Scientist: How does a small protein grip a site made of a β-strand flanked by helices, with backbone groups that need hydrogen bonds and greasy side chains that need cover? The target is FabG, a 3-oxoacyl-[acyl-carrier-protein] reductase from an Oscillospiraceae bacterium.

Target sequence: MIGLTRALAKELGPSGITVNCVAPGVIATDMLTGLDGAALEALREETPLGRLGAPADVAGCIAFLASEAAAFLTGQVLGPNGGLVI

Starting 80-residue minibinder: SSEIKRIAELLAELAERVALKAQKLGVRLRPGVFSSEDGGGEVEPPSEDEVLLVINFRKPYSDEELEKVKERIEEVMERL

The two are predicted to dock like this:
Amino acid sequence: MIGLTRALAKELGPSGITVNCVAPGVIATDMLTGLDGAALEALREETPLGRLGAPADVAGCIAFLASEAAAFLTGQVLGPNGGLVI
Amino acid sequence: SSEIKRIAELLAELAERVALKAQKLGVRLRPGVFSSEDGGGEVEPPSEDEVLLVINFRKPYSDEELEKVKERIEEVMERL
């Protein structure tokens, strides 16, 4: 995935197009809301920020990458994961 | 304008082809295409273990530039 993002960024950069990727960690979605309490607590305990991600955490990253503040970022992968990496 | 909309549509097609390649690598990819006018507006949150591809076109284009950009996107799609 990282290689594909970088390749597209190189191909499209001269056309004024940025290409980035958001790879979220564990996000509390409809799928995960069905997990039992022990599984959810284990995920929270393993997350350095002490919580699961929310949809807003991911939306904020996408909004930033789409904004003018990120105009010089291309070929990048952001991982809003609370420090829970794998 | 309708030409900017066409660029966004071409990028959406490109992103779909990228999603197919990502799927072969075991990655669920949801594309998002944005213009500078969108300003990072609201985005639907991921519903599954999705990786999100964020493509943004950053500058206004003249009619001449739009045609070149369209050709470039099409060339990239052909190599996917």

Colleague: Every structure and binding effect here is predicted, not measured. The binder's second strand pairs with target T18, N20 and V22, while its helices meet the target helix carrying L4, L8 and E11. Each step mutates the template, the best binder so far.

Scientist: The first step is L53Q+R58L. L53 rests on target V19, and R58 hydrogen-bonds to target G16, T18 and the L65–S67 backbone. Is the pair expected to enhance or reduce affinity?

Colleague: Expected to reduce it greatly, and no reliable complex emerges. Glutamine brings polarity to a greasy spot and leucine lacks arginine's side-chain hydrogen bonds, so either could be responsible.

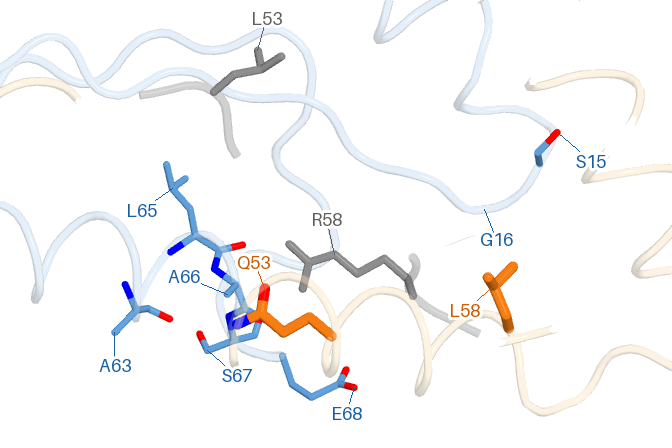
R58L and L53Q overlaid on the template's pose near target G16 and L65–E68, with old side chains gray, new ones orange and target residues blue. Only one of the repeated predictions is pictured each time, with dashes for its possible hydrogen bonds; some don't hold up in repeat predictions, and the text doesn't count them.

Scientist: Take E13R+V54I. E13 has no lasting contact, while V54 pairs with target N20 and touches L65. Is this predicted to be the better binder?

Colleague: Yes, predicted better, and it becomes the template. I54 keeps those contacts and adds target I62, while R13 stays clear. Isoleucine's extra carbon probably improves packing, though neither mutation is tested alone.

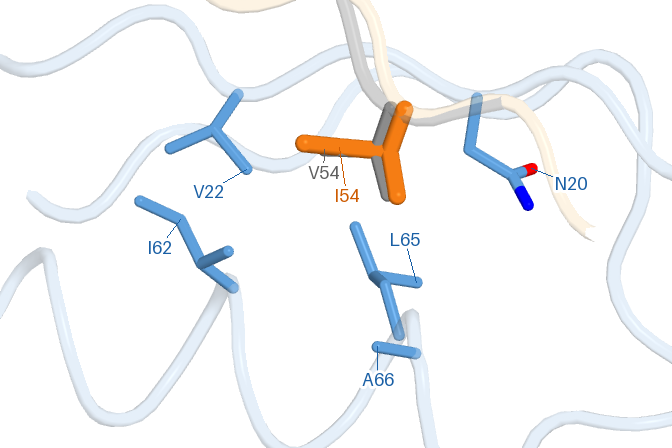
V54I beside target N20, I62 and L65.

Scientist: In P45W+L53N+R58V, P45 lies on target P55, L53 grazes V19–C21, and R58 bonds around T18. Would this outcompete the template?

Colleague: No, it would plausibly lose badly, with no dependable pose. Again 53 turns polar and 58 hydrophobic, so their effects stay entangled, now with a bulky tryptophan too.

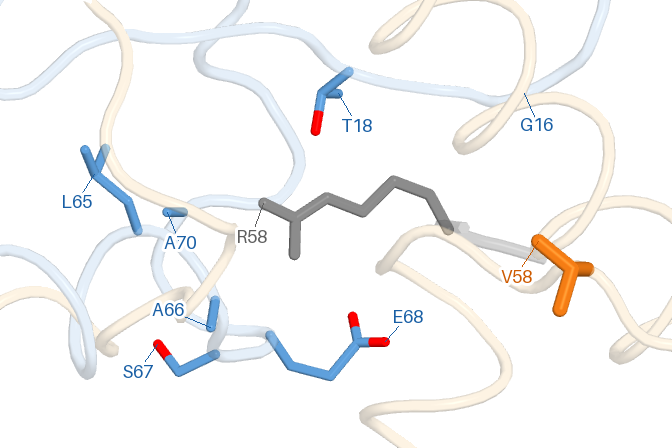
R58V overlaid on the template's pose near target G16, T18 and S67.

Scientist: F34L+L52F swaps two hydrophobes. F34 covers target I62 and A66, and L52 contacts V22, P24 and I62. Stronger or weaker?

Colleague: Much weaker, by prediction. L34 keeps its partners, and F52 retains the backbone bond to target V22 but trades packing there for V58. Shape may matter, though such modest shifts hardly explain the drop.

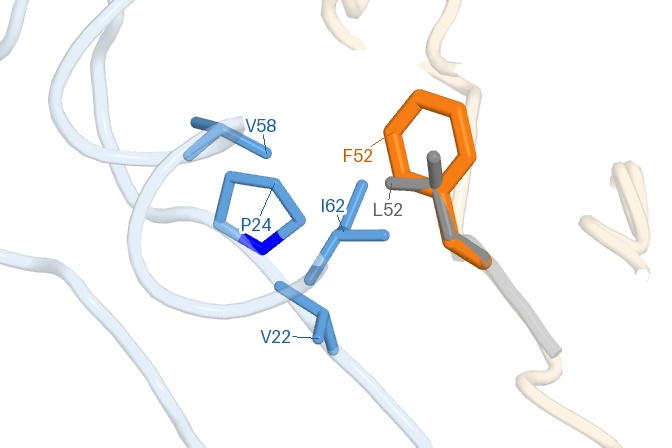
L52F among target V22, P24, V58 and I62.

Scientist: Consider L11P+E50D+Y61K. L11 brushes target L12 and I17, E50 brushes P24, and Y61 bonds to the S15 and G16 backbone. Better, worse or tie?

Colleague: Predicted far worse, without a trustworthy pose. Proline may disrupt the binder's first helix, but the other mutations could contribute.

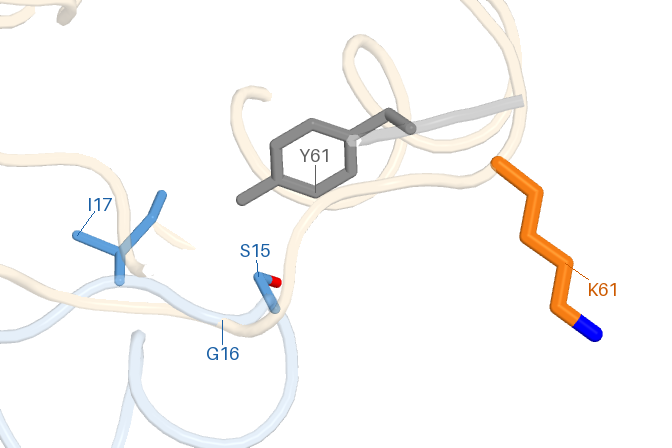
Y61K overlaid on the template's pose beside target S15, G16 and I17.

Scientist: With V27D+P45R+V76Y, the old residues touch target M1, P55 and E11, respectively. Should affinity rise or fall?

Colleague: It is expected to fall. Y76 spreads across target L4, A7, L8 and E11, but D27 and R45 disengage, and binder P46 leaves target V58. Losing nonpolar loop contacts may outweigh tyrosine's reach.

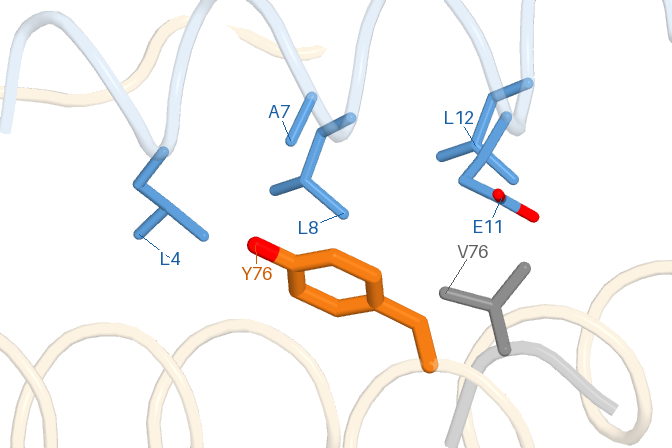
V76Y against target L4, A7, L8 and E11.

Scientist: What about V51N+I54F? V51 sits on target C21 and A23, and I54 on I62 and L65. Is it predicted to bind better?

Colleague: No, predicted comparable, so the template stays. N51 exchanges target C21 for M1, F54 keeps isoleucine's partners, and binder F34 loses target A66. Position 54 seems to accommodate a ring without evident benefit.

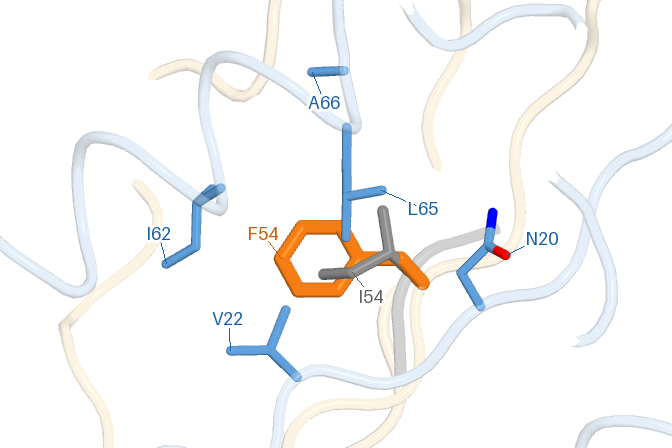
I54F near target N20, I62 and L65.

Scientist: Next is E48H+F57K+R58H. E48 touches target M31, F57 covers I17, and R58 bonds around T18. Would it beat the template?

Colleague: Plausibly not; they look evenly matched. H48 still meets target M31, and K57 only skims G16 and I17. H58 keeps the bonds to target G16 and T18 and adds E68, so histidine may substitute adequately for arginine.

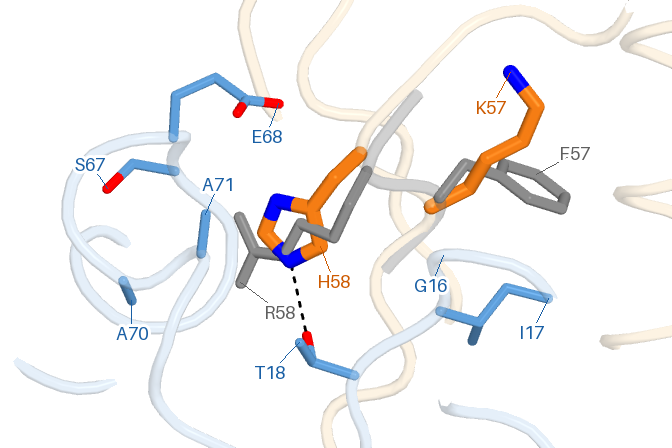
R58H and F57K near target G16, I17, T18 and E68.

Scientist: In L14Q+S36F+G39K, only S36 starts with any contact, a faint one with target E68. Does binding strengthen or weaken?

Colleague: It weakens in the model. K39 forms a salt bridge with target E68, but binder R79 loses its bridge to target E11, and binder V18 leaves target L4. Q14 and F36 make no lasting contact. Replacing a helix leucine or loop glycine may unsettle the binder itself.

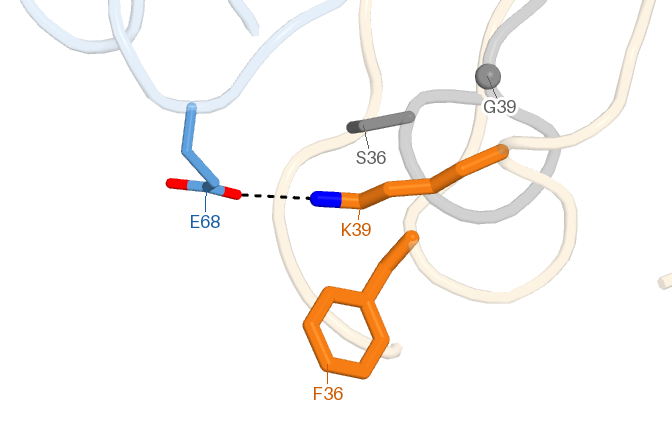
G39K and S36F near target E68, with the old binder overlaid on the new pose.

Scientist: Now K59I+Y61F+R72K. K59 skims target G16, Y61 bonds to S15 and G16, and R72 forms a salt bridge with E11. How would you tag it?

Colleague: A predicted tie. I59 loses contact and F61 only grazes target S15, but K72 preserves the bridge. Tyrosine's hydrogen bonds appear dispensable, and lysine seems to supply the charge as well as arginine.

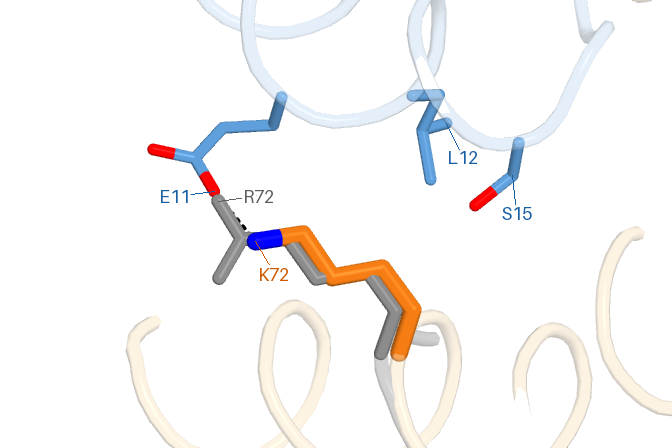
R72K beside target E11, L12 and S15.

Scientist: For V18Q+V43L, V18 nestles against target L4 and L8, and V43 against I62. Affinity-enhancing or affinity-reducing?

Colleague: Expected to be reducing. L43 still reaches target I62, but Q18 keeps only L4. A polar amide is probably poor cover for those leucines.

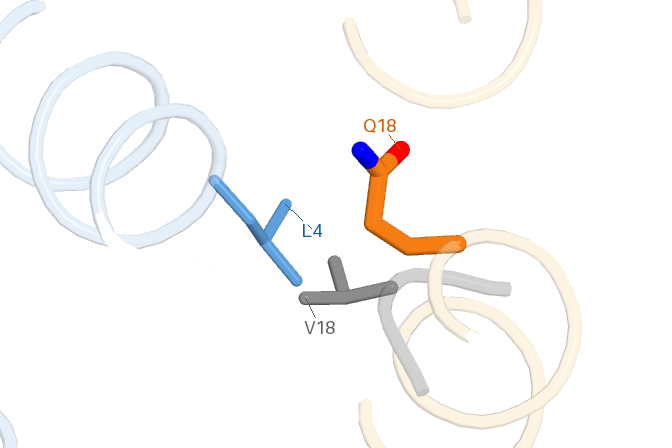
V18Q near target L4, with the old binder overlaid on the new pose.

Scientist: E50G+Y61I+R72M alters residues contacting target P24, S15 and E11, respectively. Is this one predicted better?

Colleague: No, predicted far worse, with no credible docking. Methionine cannot form the salt bridge that arginine and lysine make, a possible cause, though glycine might also loosen the loop.

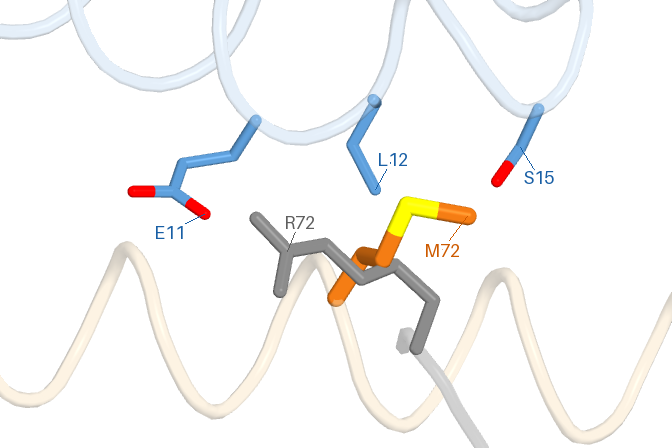
R72M overlaid on the template's pose near target E11, L12 and S15.

Scientist: Try V18K+E48K+K59E, where the old residues meet target L4 and L8, M31 and, faintly, G16. Would it outcompete the template?

Colleague: No, plausibly it would lose. K48 stays on target M31 and E59 skims S15 and G16, but K18 abandons both leucines. Like the glutamine variant, this suggests that 18 should be nonpolar.

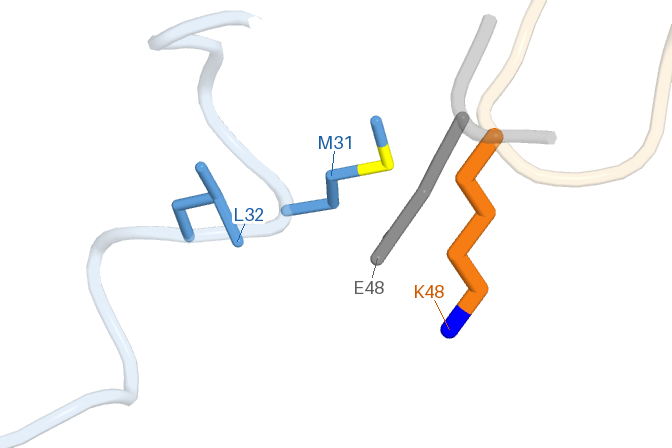
E48K beside target M31 and L32.

Scientist: In G39F+E48Y, G39 has no regular partner and E48 touches target M31. A stronger or weaker binder?

Colleague: Predicted weaker, although Y48 adds target V26 and F39 makes no lasting contact. The contacts don't explain it. Both variants replacing G39 fare worse, so that loop may need glycine's flexibility.

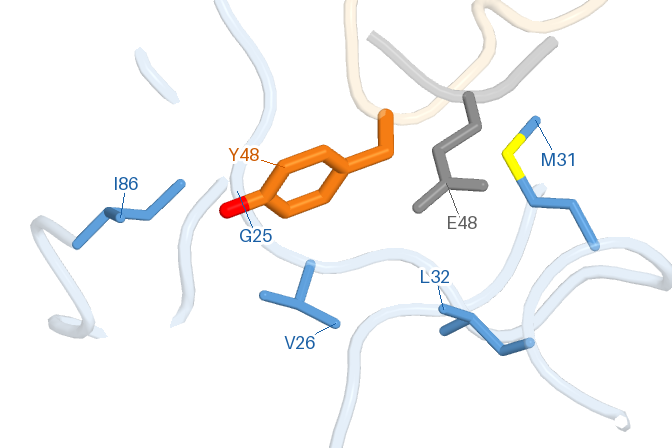
E48Y near target V26 and M31.

Scientist: Take L52M+L53K+R72M. L52 contacts target V22, P24 and I62, L53 grazes V19–C21, and R72 pairs with E11. Better, worse or tie?

Colleague: Far worse by prediction, and the pose is unresolved. Lysine puts charge beside hydrophobic target V19, while position 72 loses its charge. Either is a plausible cause, and M52 cannot be judged separately.

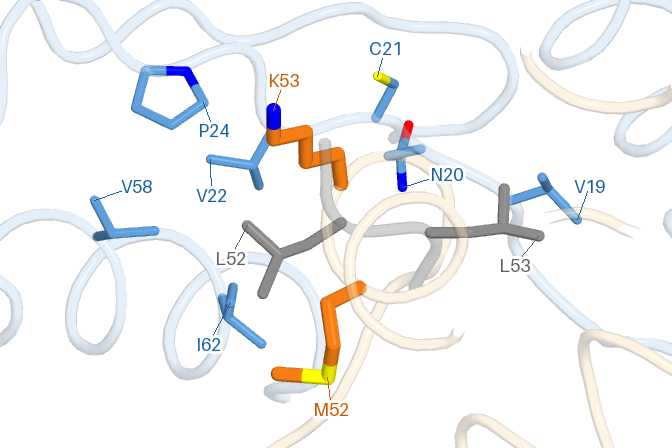
L52M and L53K along target V19–V22.

Scientist: With L11I+P45K, L11 brushes target L12 and I17, and P45 rests on P55. Is affinity expected to go up or down?

Colleague: Down, the model suggests. I11 loses contact, while K45 still touches target P55. Every variant replacing P45 fares worse, so proline may shape this loop, though it never changes alone.

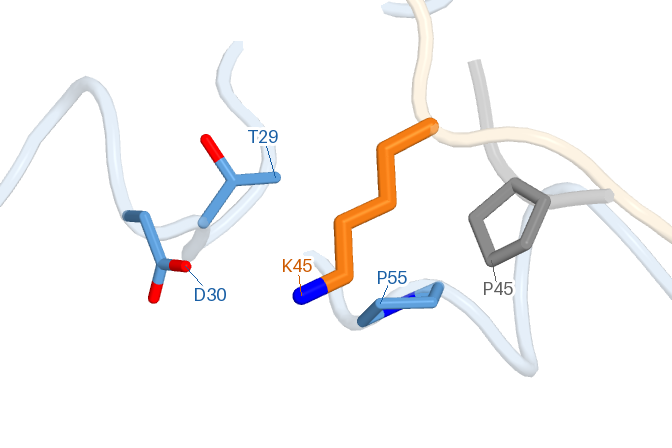
P45K near target T29, D30 and P55.

Scientist: And S47A+L53M+Y61R? S47 has no lasting contact, L53 grazes target V19–C21, and Y61 bonds to S15 and G16. Is it predicted to be the better binder?

Colleague: Yes, predicted better, and it becomes the template. M53 settles against target L8, V19 and C21, while A47 and R61 make no lasting contact. Binder I54 gains target A66, although binder R58 loses its bonds to target G16 and T18. Flexible, nonpolar methionine probably fills space that leucine leaves, but the mutations aren't separated.

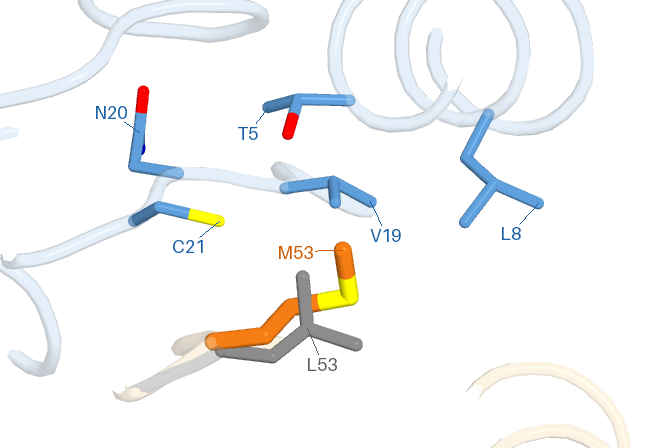
L53M among target L8, V19 and C21.

Scientist: Which design is best overall?

Colleague: That one, carrying E13R+S47A+L53M+V54I+Y61R. It is predicted to bind far better than the start, with a confidently modelled interface.

Final sequence: SSEIKRIAELLARLAERVALKAQKLGVRLRPGVFSSEDGGGEVEPPAEDEVLMIINFRKPRSDEELEKVKERIEEVMERL

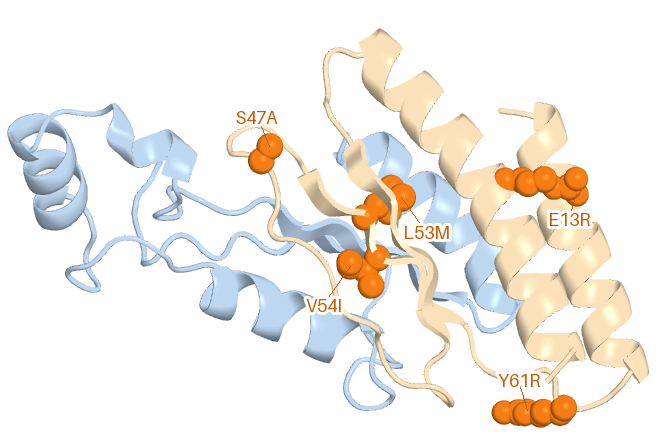
The final complex, with the target pale blue, the binder pale orange and side chains differing from the start as orange spheres.

Scientist: So what does this target want from a binder?

Colleague: The predictions favor a strand whose positions 52, 54 and 56 pair with target V22, N20 and T18. Its side chains should be hydrophobic at the center: leucine at 52, methionine at 53 toward target L8, V19 and C21, and isoleucine at 54 toward I62, L65 and A66. Around it, they favor binder F34 on target A66, binder V18 on target L4 and L8, and positive charge at 72 and 79 near target E11.

They disfavor polar residues at 18 or 53, methionine at 72, and replacing binder G39 or P45, though all of that rests on combined mutations. Extra contacts at the rim don't by themselves bring better predicted binding.